# Predicted effects of substitutions in a three-helix minibinder against a Nocardia Sigma 54 modulation/S30EA ribosomal protein C-terminal domain-containing protein

The target is the Sigma 54 modulation/S30EA ribosomal protein C-terminal domain-containing protein from Nocardia.

Target sequence: MVVAGAVPAWEIERAEQVIEQILDRHRAGGVARVRMTRLRSPFGPILVQIDHDLDGRVRTQVAAPSGAAVTAAATRLDRHLQRLDGFTALRWWSEPGRPPLACPSETRPILRRKDIRPRHCDPRAAVAAMDRMDYDAHLFIDSESGQDAVVYWAGPRGVALARRRGTYPARAHGDAPLHIDPRKIRTLTDTDAAVLLCERGLPFLFFSDPVHRRGRLLYRRYDGDLGLLVPNSAPPAQ

Starting minibinder sequence: KKYEDMSENEKNQYQQALSILIADEEPDKELFKFARKNPDKLSIDKLNKAIDSFYKTGKAAESLAKLLKGQ

All structures and binding effects described here were computed, and none was measured.

## 1. F to I at position 32

The first reference was the starting design, which had no confident predicted pose. F32 lay in helix 2 of the binder, but its contacts with the target could not be stated. The substitution exchanged an aromatic side chain for a smaller, branched aliphatic one.

The mutant ranked lower than the reference, which was retained. It too lacked a confident pose, so no contact explained the result. Loss of the aromatic ring was a possible cause.

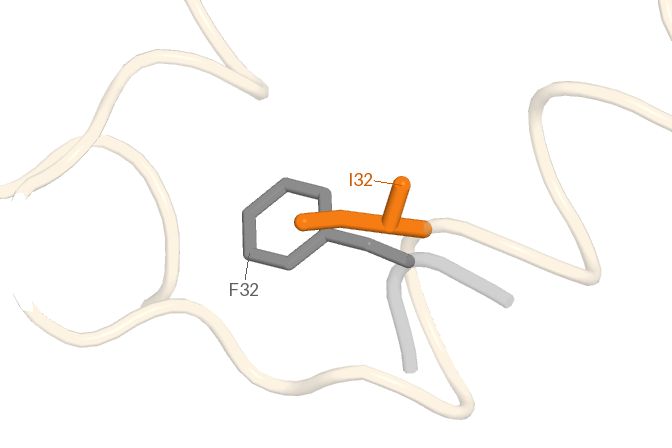
Close-up of F32I, with the old side chain in gray and the new one in orange; no target residue is close enough to be drawn. Each close-up shows one of several predicted models, with close polar atoms joined by dashes; only those that persist from model to model count as bonds in the text.

## 2. Q to I at position 15 and I to E at position 22

Both residues belonged to helix 1 of the binder. One substitution replaced a polar side chain with a hydrophobic one, and the other replaced a hydrophobic side chain with an acidic one. With the reference pose still uncertain, neither original residue had a dependable contact to report.

In silico, this double mutant underperformed the reference and was not carried forward. Its pose was also uncertain. Placing a charge where isoleucine had been may have been unfavorable, but the two effects could not be separated.

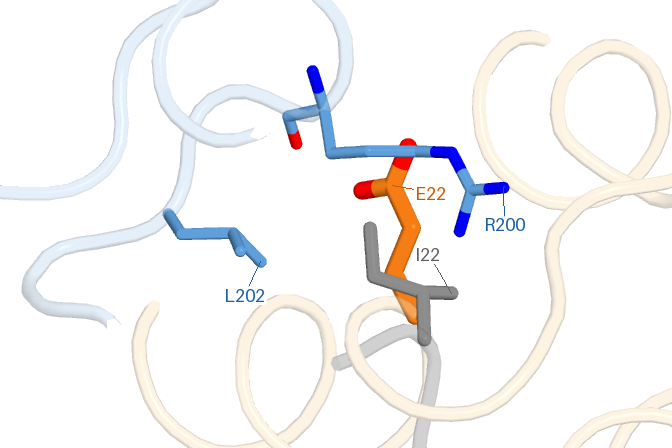
Close-up of I22E, with target residues R200 and L202 drawn.

## 3. D to N at position 52

D52 sat in helix 3 of the binder. Asparagine is close to aspartate in size but carries no negative charge. What D52 touched in the reference remained unknown.

The change was expected to reduce affinity, and the reference stayed in place. Without a confident pose before or after, the contacts gave no explanation; the missing charge was the simplest candidate.

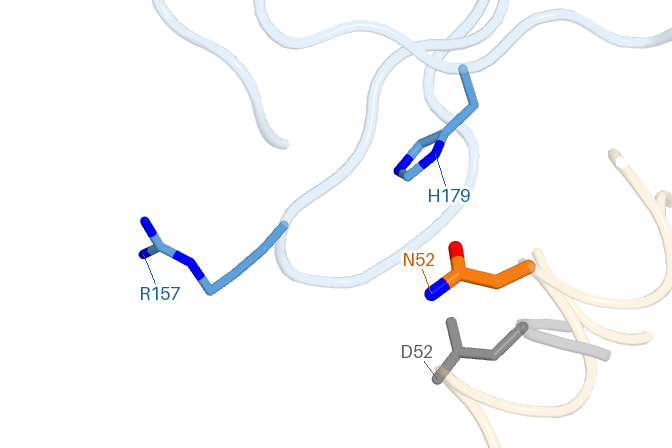
Close-up of D52N, with target residues R157 and H179 drawn.

## 4. Q to E at position 16 and Y to R at position 55

Here a neutral polar residue in helix 1 became acidic, while an aromatic residue in helix 3 became basic. The contacts of Q16 and Y55 could not be assigned in the reference.

The double mutant ranked lower, leaving the reference unchanged. No confident pose emerged. Both substitutions altered charge, and the second also removed an aromatic ring, but nothing showed which of them mattered.

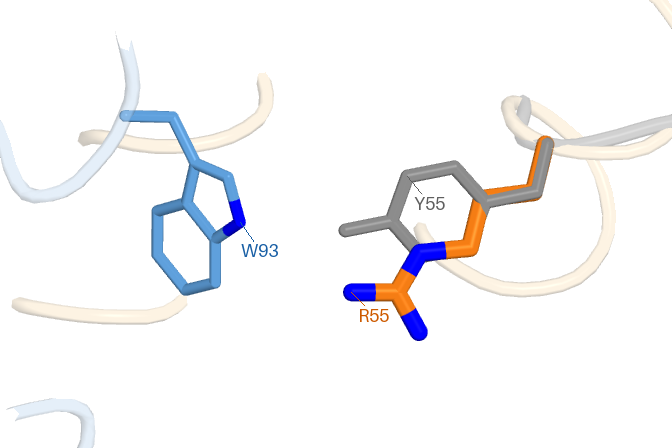
Close-up of Y55R, with the old binder laid onto the new pose and target residue W93 drawn.

## 5. I to M at position 22 and R to K at position 36

These were conservative substitutions: one hydrophobic side chain for another in helix 1, and one basic side chain for another in helix 2. As before, the original residues had no reliable contacts to describe.

The mutant performed about as well as the reference in silico, and the reference was kept. The pose remained uncertain. Preservation of hydrophobic character at position 22 and of positive charge at position 36 may account for the small effect.

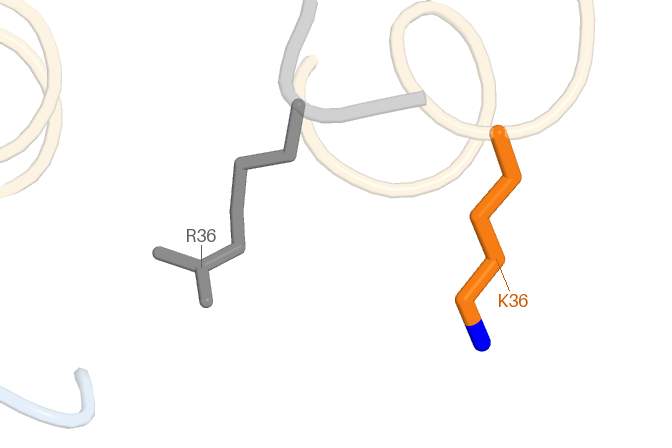
Close-up of R36K, with the old binder laid onto the new pose; no target residue is close enough to be drawn.

## 6. Q to E at position 15 and D to N at position 52

The first substitution added a negative charge in helix 1, and the second removed one in helix 3. Neither Q15 nor D52 had a confidently placed target contact in the reference.

This combination was predicted to bind less well than the reference, which was retained. D52N had also ranked lower alone, so it may have contributed here, although the effect of Q15E was not isolated. The pose was again too uncertain to supply a contact-based reason.

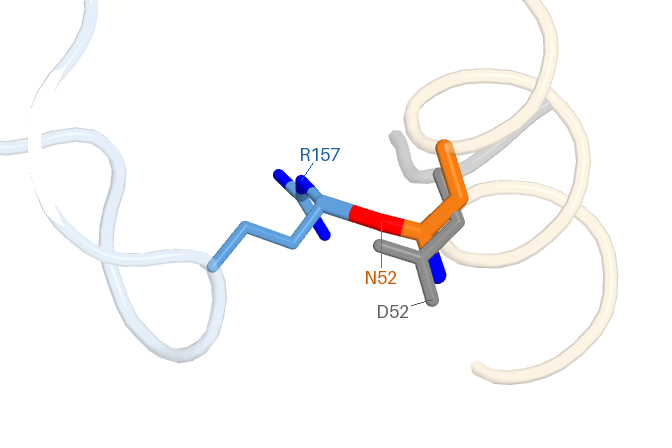
Close-up of D52N, with target residue R157 drawn.

## 7. P to V at position 27

P27 occupied the loop between helices 1 and 2 of the binder. Its surroundings at the target could not be defined in the reference. The substitution replaced a conformationally restricted residue with a hydrophobic one that has a more ordinary backbone.

The mutant ranked far higher and became the new reference. It had a confident pose, in which the backbone of V27 formed a hydrogen bond to the target's R200. Relief from proline's backbone restrictions probably helped.

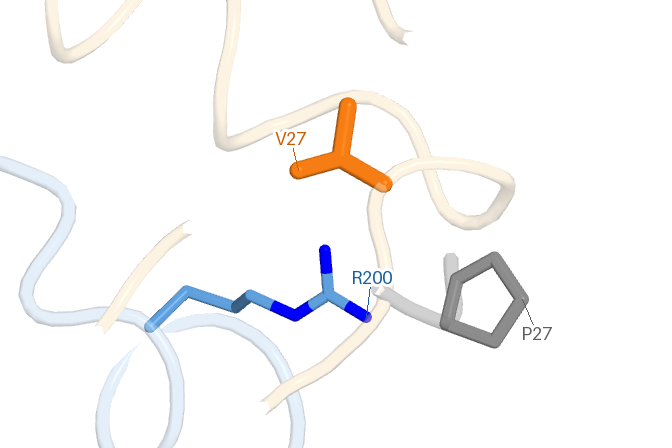
Close-up of P27V, with the old binder laid onto the new pose and target residue R200 drawn.

## 8. E to S at position 25 and I to Q at position 51

In the reference, loop residue E25 packed against the target's R186 and formed a salt bridge with it. I51, in helix 3, packed against the target's R157. The substitutions shortened and neutralized the first side chain and made the second polar.

The double mutant ranked far lower, and the V27 reference was kept. The confident pose disappeared, along with any dependable account of the new contacts. Loss of the negative charge facing R186 may have contributed, but the effect of I51Q was not separated from it.

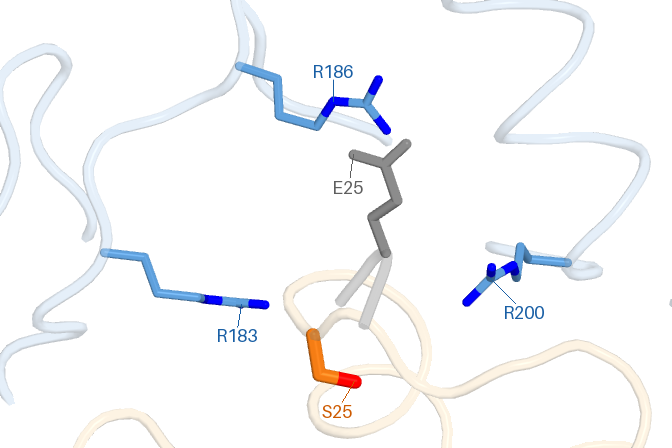
Close-up of E25S, with the variant laid onto the earlier design's pose and target residues R183, R186 and R200 drawn.

## 9. N to D at position 48 and Y to R at position 55

Both positions were in helix 3. In the reference, N48 packed against the target's P156 and R157. Y55 formed a hydrogen bond to the target's Y152 and packed against A154, A160, H179 and D181.

A large loss of affinity was expected, so the reference did not change. The mutant had no confident pose. Arginine could not replace the aromatic ring of Y55, which may have mattered, although the substitutions were tested only together.

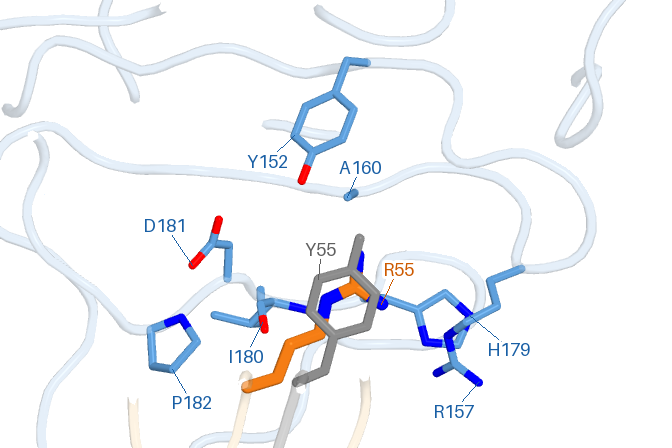
Close-up of Y55R, with target residues Y152, R157, A160, H179, I180, D181 and P182 drawn.

## 10. S to W at position 19 and I to L at position 20

These neighbors lay in helix 1. S19 packed against the target's P203, while I20 packed against the target's Y152 and A154. The first substitution introduced a much larger side chain; the second retained hydrophobic character but changed its shape.

The mutant underperformed by a wide margin in silico, and the reference was retained. Its pose was no longer confident. The bulk of tryptophan may have been hard to accommodate, but the contribution of I20L remained unknown.

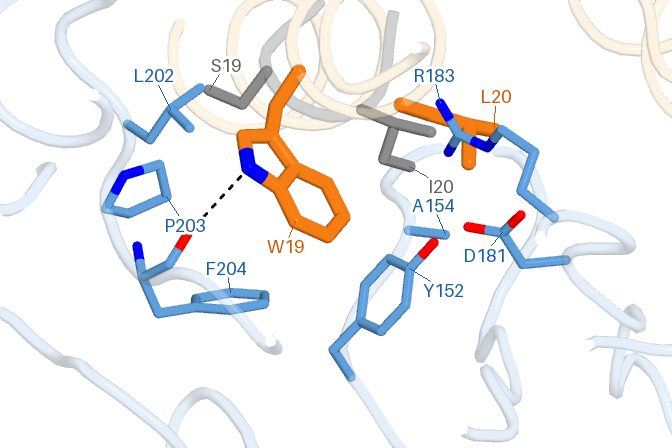
Close-up of S19W and I20L, with target residues Y152, A154, D181, R183, L202, P203 and F204 drawn.

## 11. D to E at position 24

D24, in the loop after helix 1, formed a salt bridge with the target's R183. Its backbone also made a hydrogen bond to the target's R200. Glutamate kept the negative charge on a longer side chain.

Despite the similar chemistry, the mutant ranked far lower and was set aside. No confident pose was recovered. The added length may have suited this position poorly.

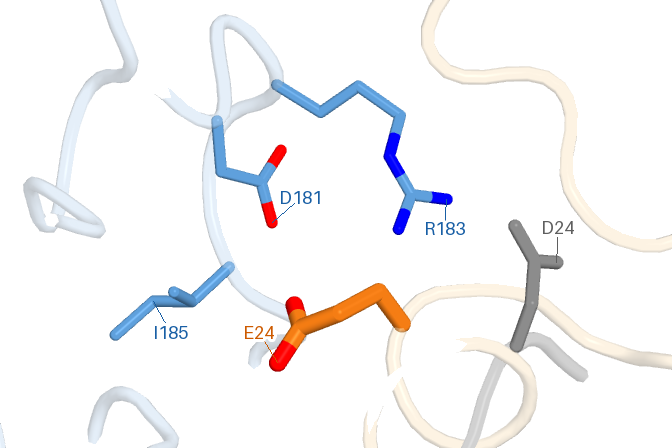
Close-up of D24E, with target residues D181, R183 and I185 drawn.

## 12. N to D at position 9 and Q to R at position 16

Both residues were in helix 1. N9 packed against the target's P96, and Q16 formed a hydrogen bond to the target's S94. The substitutions introduced an acidic side chain and a basic one, respectively.

The double mutant was expected to enhance affinity and became the new reference, carrying D9 and R16 alongside V27. D9 still packed against P96. R16 formed a salt bridge with the target's D136, although it also lay near the like-charged R98. The attraction to D136 may have helped, but the gain could not be assigned to R16 alone.

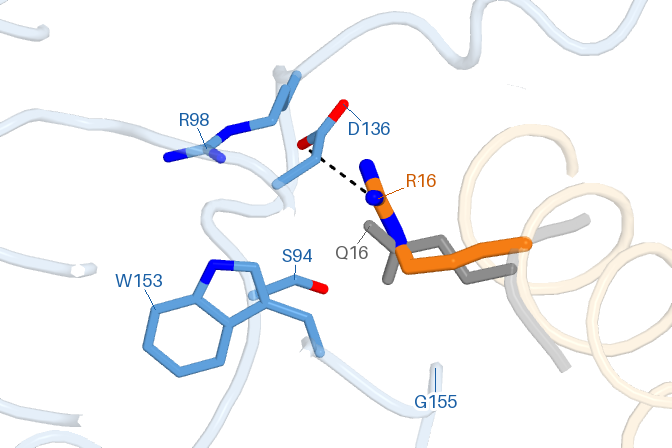
Close-up of Q16R, with target residues S94, R98, D136, W153 and G155 drawn.

## 13. E to Q at position 25 and Y to L at position 55

In the updated reference, E25 packed against the target's R186. Y55 formed a hydrogen bond to the target's Y152 and packed against A160, H179 and D181. The substitutions removed a charge from the loop and an aromatic side chain from helix 3.

Predicted performance fell sharply, and the reference was retained. Q25 formed a hydrogen bond to R186 and packed against R186 and L196. L55 kept only the packing against H179 and D181, while D9 gained a hydrogen bond to the backbone of the target's G97. Leucine's lack of a hydroxyl group and aromatic ring may explain part of the decline, with E25Q as a possible contributor.

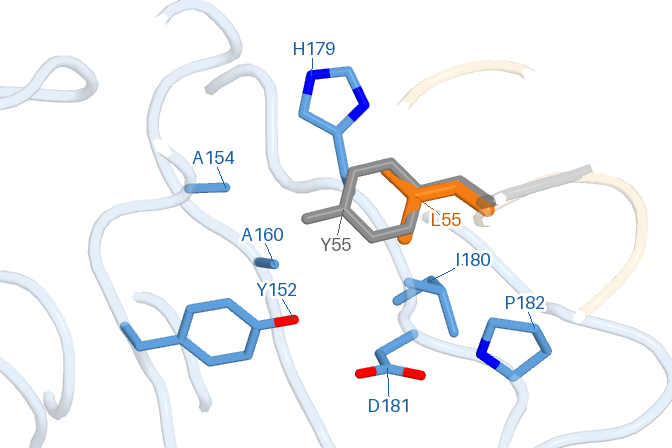
Close-up of Y55L, with target residues Y152, A154, A160, H179, I180, D181 and P182 drawn.

## 14. D to W at position 24

D24 packed against the target's R183 and formed a salt bridge with it, while its backbone made a hydrogen bond to R200. Tryptophan replaced this small acidic residue with a large, uncharged aromatic one.

The mutant ranked far below the reference, which remained in use. Its pose was not confident. Tryptophan could not supply the negative charge that had faced R183, a likely reason for the loss.

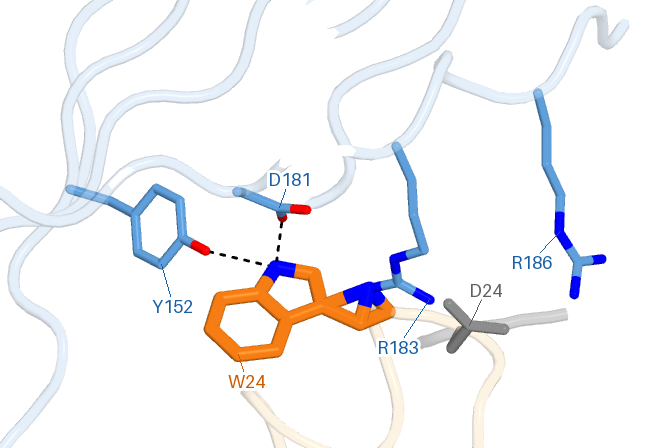
Close-up of D24W, with target residues Y152, D181, R183 and R186 drawn.

## 15. Y to Q at position 14 and N to V at position 48

Y14, in helix 1, had no steady contact with the target. N48, in helix 3, packed against the target's P156 and R157. The first substitution removed an aromatic ring; the second replaced a polar side chain with a hydrophobic one.

The mutant outperformed the reference in silico and replaced it, so Q14 and V48 were carried forward. Q14 still had no steady contact, and V48 packed against the same two target residues. Elsewhere, the backbone of I20 gained a hydrogen bond to R183, while D24 lost its packing against R183 and its backbone hydrogen bond to R200. Valine's hydrophobic character may have suited the surface beside P156, but these mixed changes did not fully explain the gain.

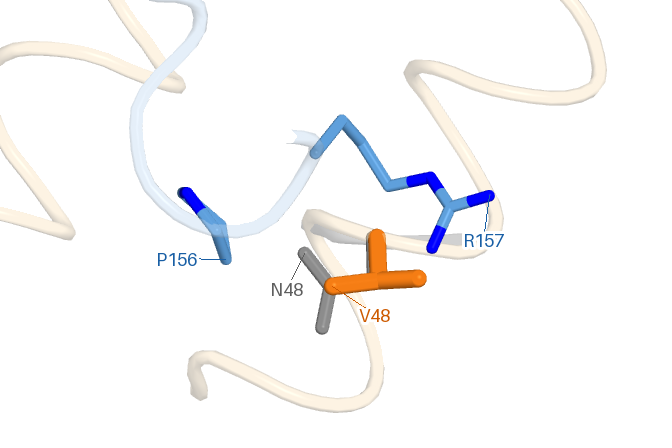
Close-up of N48V, with target residues P156 and R157 drawn.

## 16. D to E at position 24 and F to W at position 54

D24 retained its salt bridge with the target's R183 in the reference. F54, in helix 3, packed against the target's D181, P182 and R183. Both substitutions enlarged the side chain while preserving its broad character, acidic or aromatic.

Affinity was expected to drop greatly, and the reference stayed as it was. E24 packed against R183, kept the salt bridge, and made a backbone hydrogen bond to R200. W54 packed against P182 and R183 but no longer against D181. K29 gained packing against E199, and Y55 against P182; however, Y55 lost its hydrogen bond to Y152 and its packing against A160, and D52 lost its packing against R157. The larger side chains may have disturbed these neighboring contacts, though their effects were not separated.

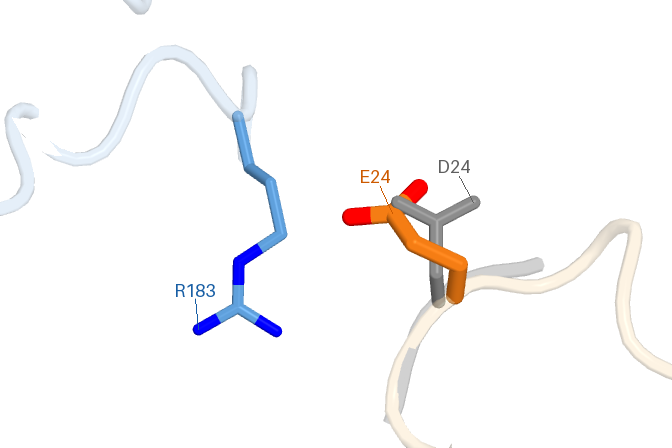
Close-up of D24E, with target residue R183 drawn.

## 17. S to A at position 19 and V to E at position 27

S19 packed against the target's P203, and the backbone of V27 made a hydrogen bond to R200. The substitutions removed a hydroxyl group from helix 1 and put an acidic side chain into the loop.

The mutant ranked far lower, so S19 and V27 were kept. A19 had only marginal contact with the target's L101, L202 and P203, and E27 had no steady contact. The backbone of A23 gained a hydrogen bond to R200, but E25 lost its packing against R186 and F32 its packing against R200. The weaker set of contacts may explain the decline, without showing which substitution caused it.

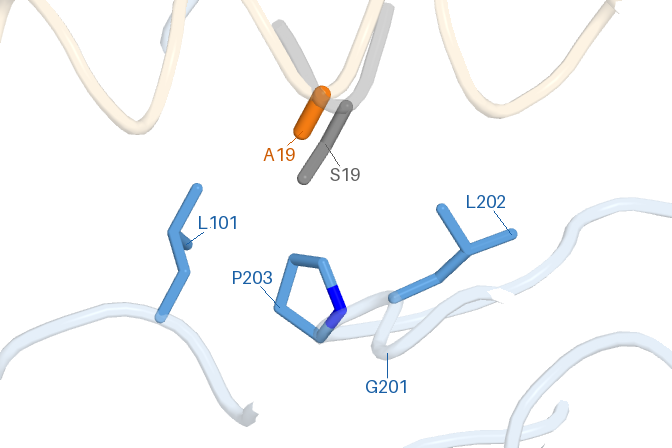
Close-up of S19A, with target residues L101, G201, L202 and P203 drawn.

## 18. N to Y at position 12 and I to Q at position 22

Both positions were in helix 1. The side chain of N12 formed a hydrogen bond to the backbone of the target's R98 and packed against P100. I22 packed against the target's R200 and L202, and its backbone made a hydrogen bond to R200.

The double mutant underperformed the reference by a large margin in silico and was not adopted. The binder shifted on the target. Y12 packed against S94 and R98, while the side chain of Q22 formed a hydrogen bond to the backbone of R200. R16 gained a hydrogen bond to the backbone of W153 and moved away from R98; E25 formed a salt bridge with R186, and K29 packed against E199. In exchange, I20 lost its backbone hydrogen bond to R183, and A23 its packing against L202. Glutamine's polarity may have suited the site beside L202 less well, but N12Y could also have caused the shift.

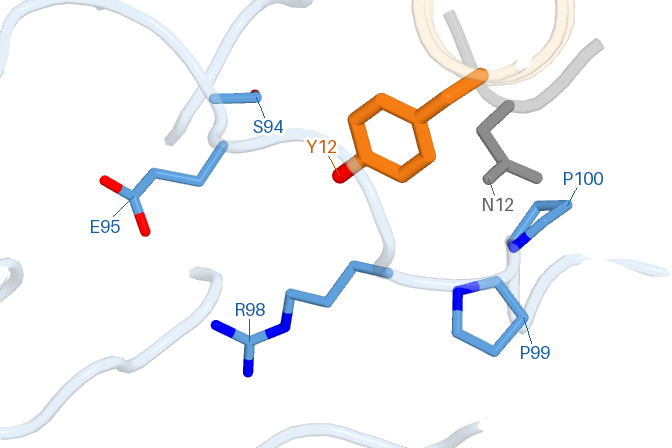
Close-up of N12Y, with target residues S94, E95, R98, P99 and P100 drawn.

## Overall best design

The best design was the reference established by Y14Q and N48V. It carried D9, Q14, R16, V27 and V48, ranked far higher than the starting design, and had a confident predicted interface.

Final minibinder sequence: KKYEDMSEDEKNQQQRALSILIADEEVDKELFKFARKNPDKLSIDKLVKAIDSFYKTGKAAESLAKLLKGQ

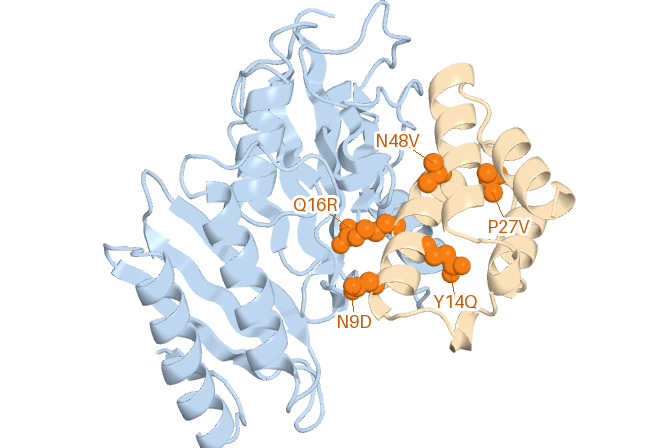
The whole final complex, with the target in pale blue, the binder in pale orange, and the side chains that differ from the start shown as orange spheres.

## What this target wants from a binder

The predictions favor a small acidic residue at binder position 24, facing the target's R183. Both single substitutions there, to glutamate and to tryptophan, ranked far lower; glutamate also did so alongside F54W, even with the salt bridge intact. Charge alone was therefore not enough. In the same loop, valine was strongly favored over proline at position 27. Glutamate there did poorly, but only together with S19A. An acidic residue at position 25 suits the target's R186, although its replacements were never tested alone.

In helix 3, the predictions favor tyrosine at position 55, where it reaches Y152, A160, H179 and D181. Arginine and leucine both accompanied losses, always with a second substitution. Aspartate at position 52 can pair with R157, and its change to asparagine ranked lower alone, though before a confident pose existed. Valine at position 48 and phenylalanine at position 54 fit the favored interface, but neither preference was isolated.

In helix 1, a hydrophobic residue at position 22 fits beside R200 and L202: methionine had little effect alongside R36K, whereas both polar replacements accompanied losses. Asparagine at position 12 and a small serine at position 19 also belong to the favored arrangement, with similar doubt. Arginine at position 16 can pair with D136, at the cost of lying near R98.

Overall, the predictions favor acidic side chains opposite the target's arginines, hydrophobic or aromatic ones along its proline- and alanine-containing surfaces, and caution with added bulk or lost charge at positions already in close contact.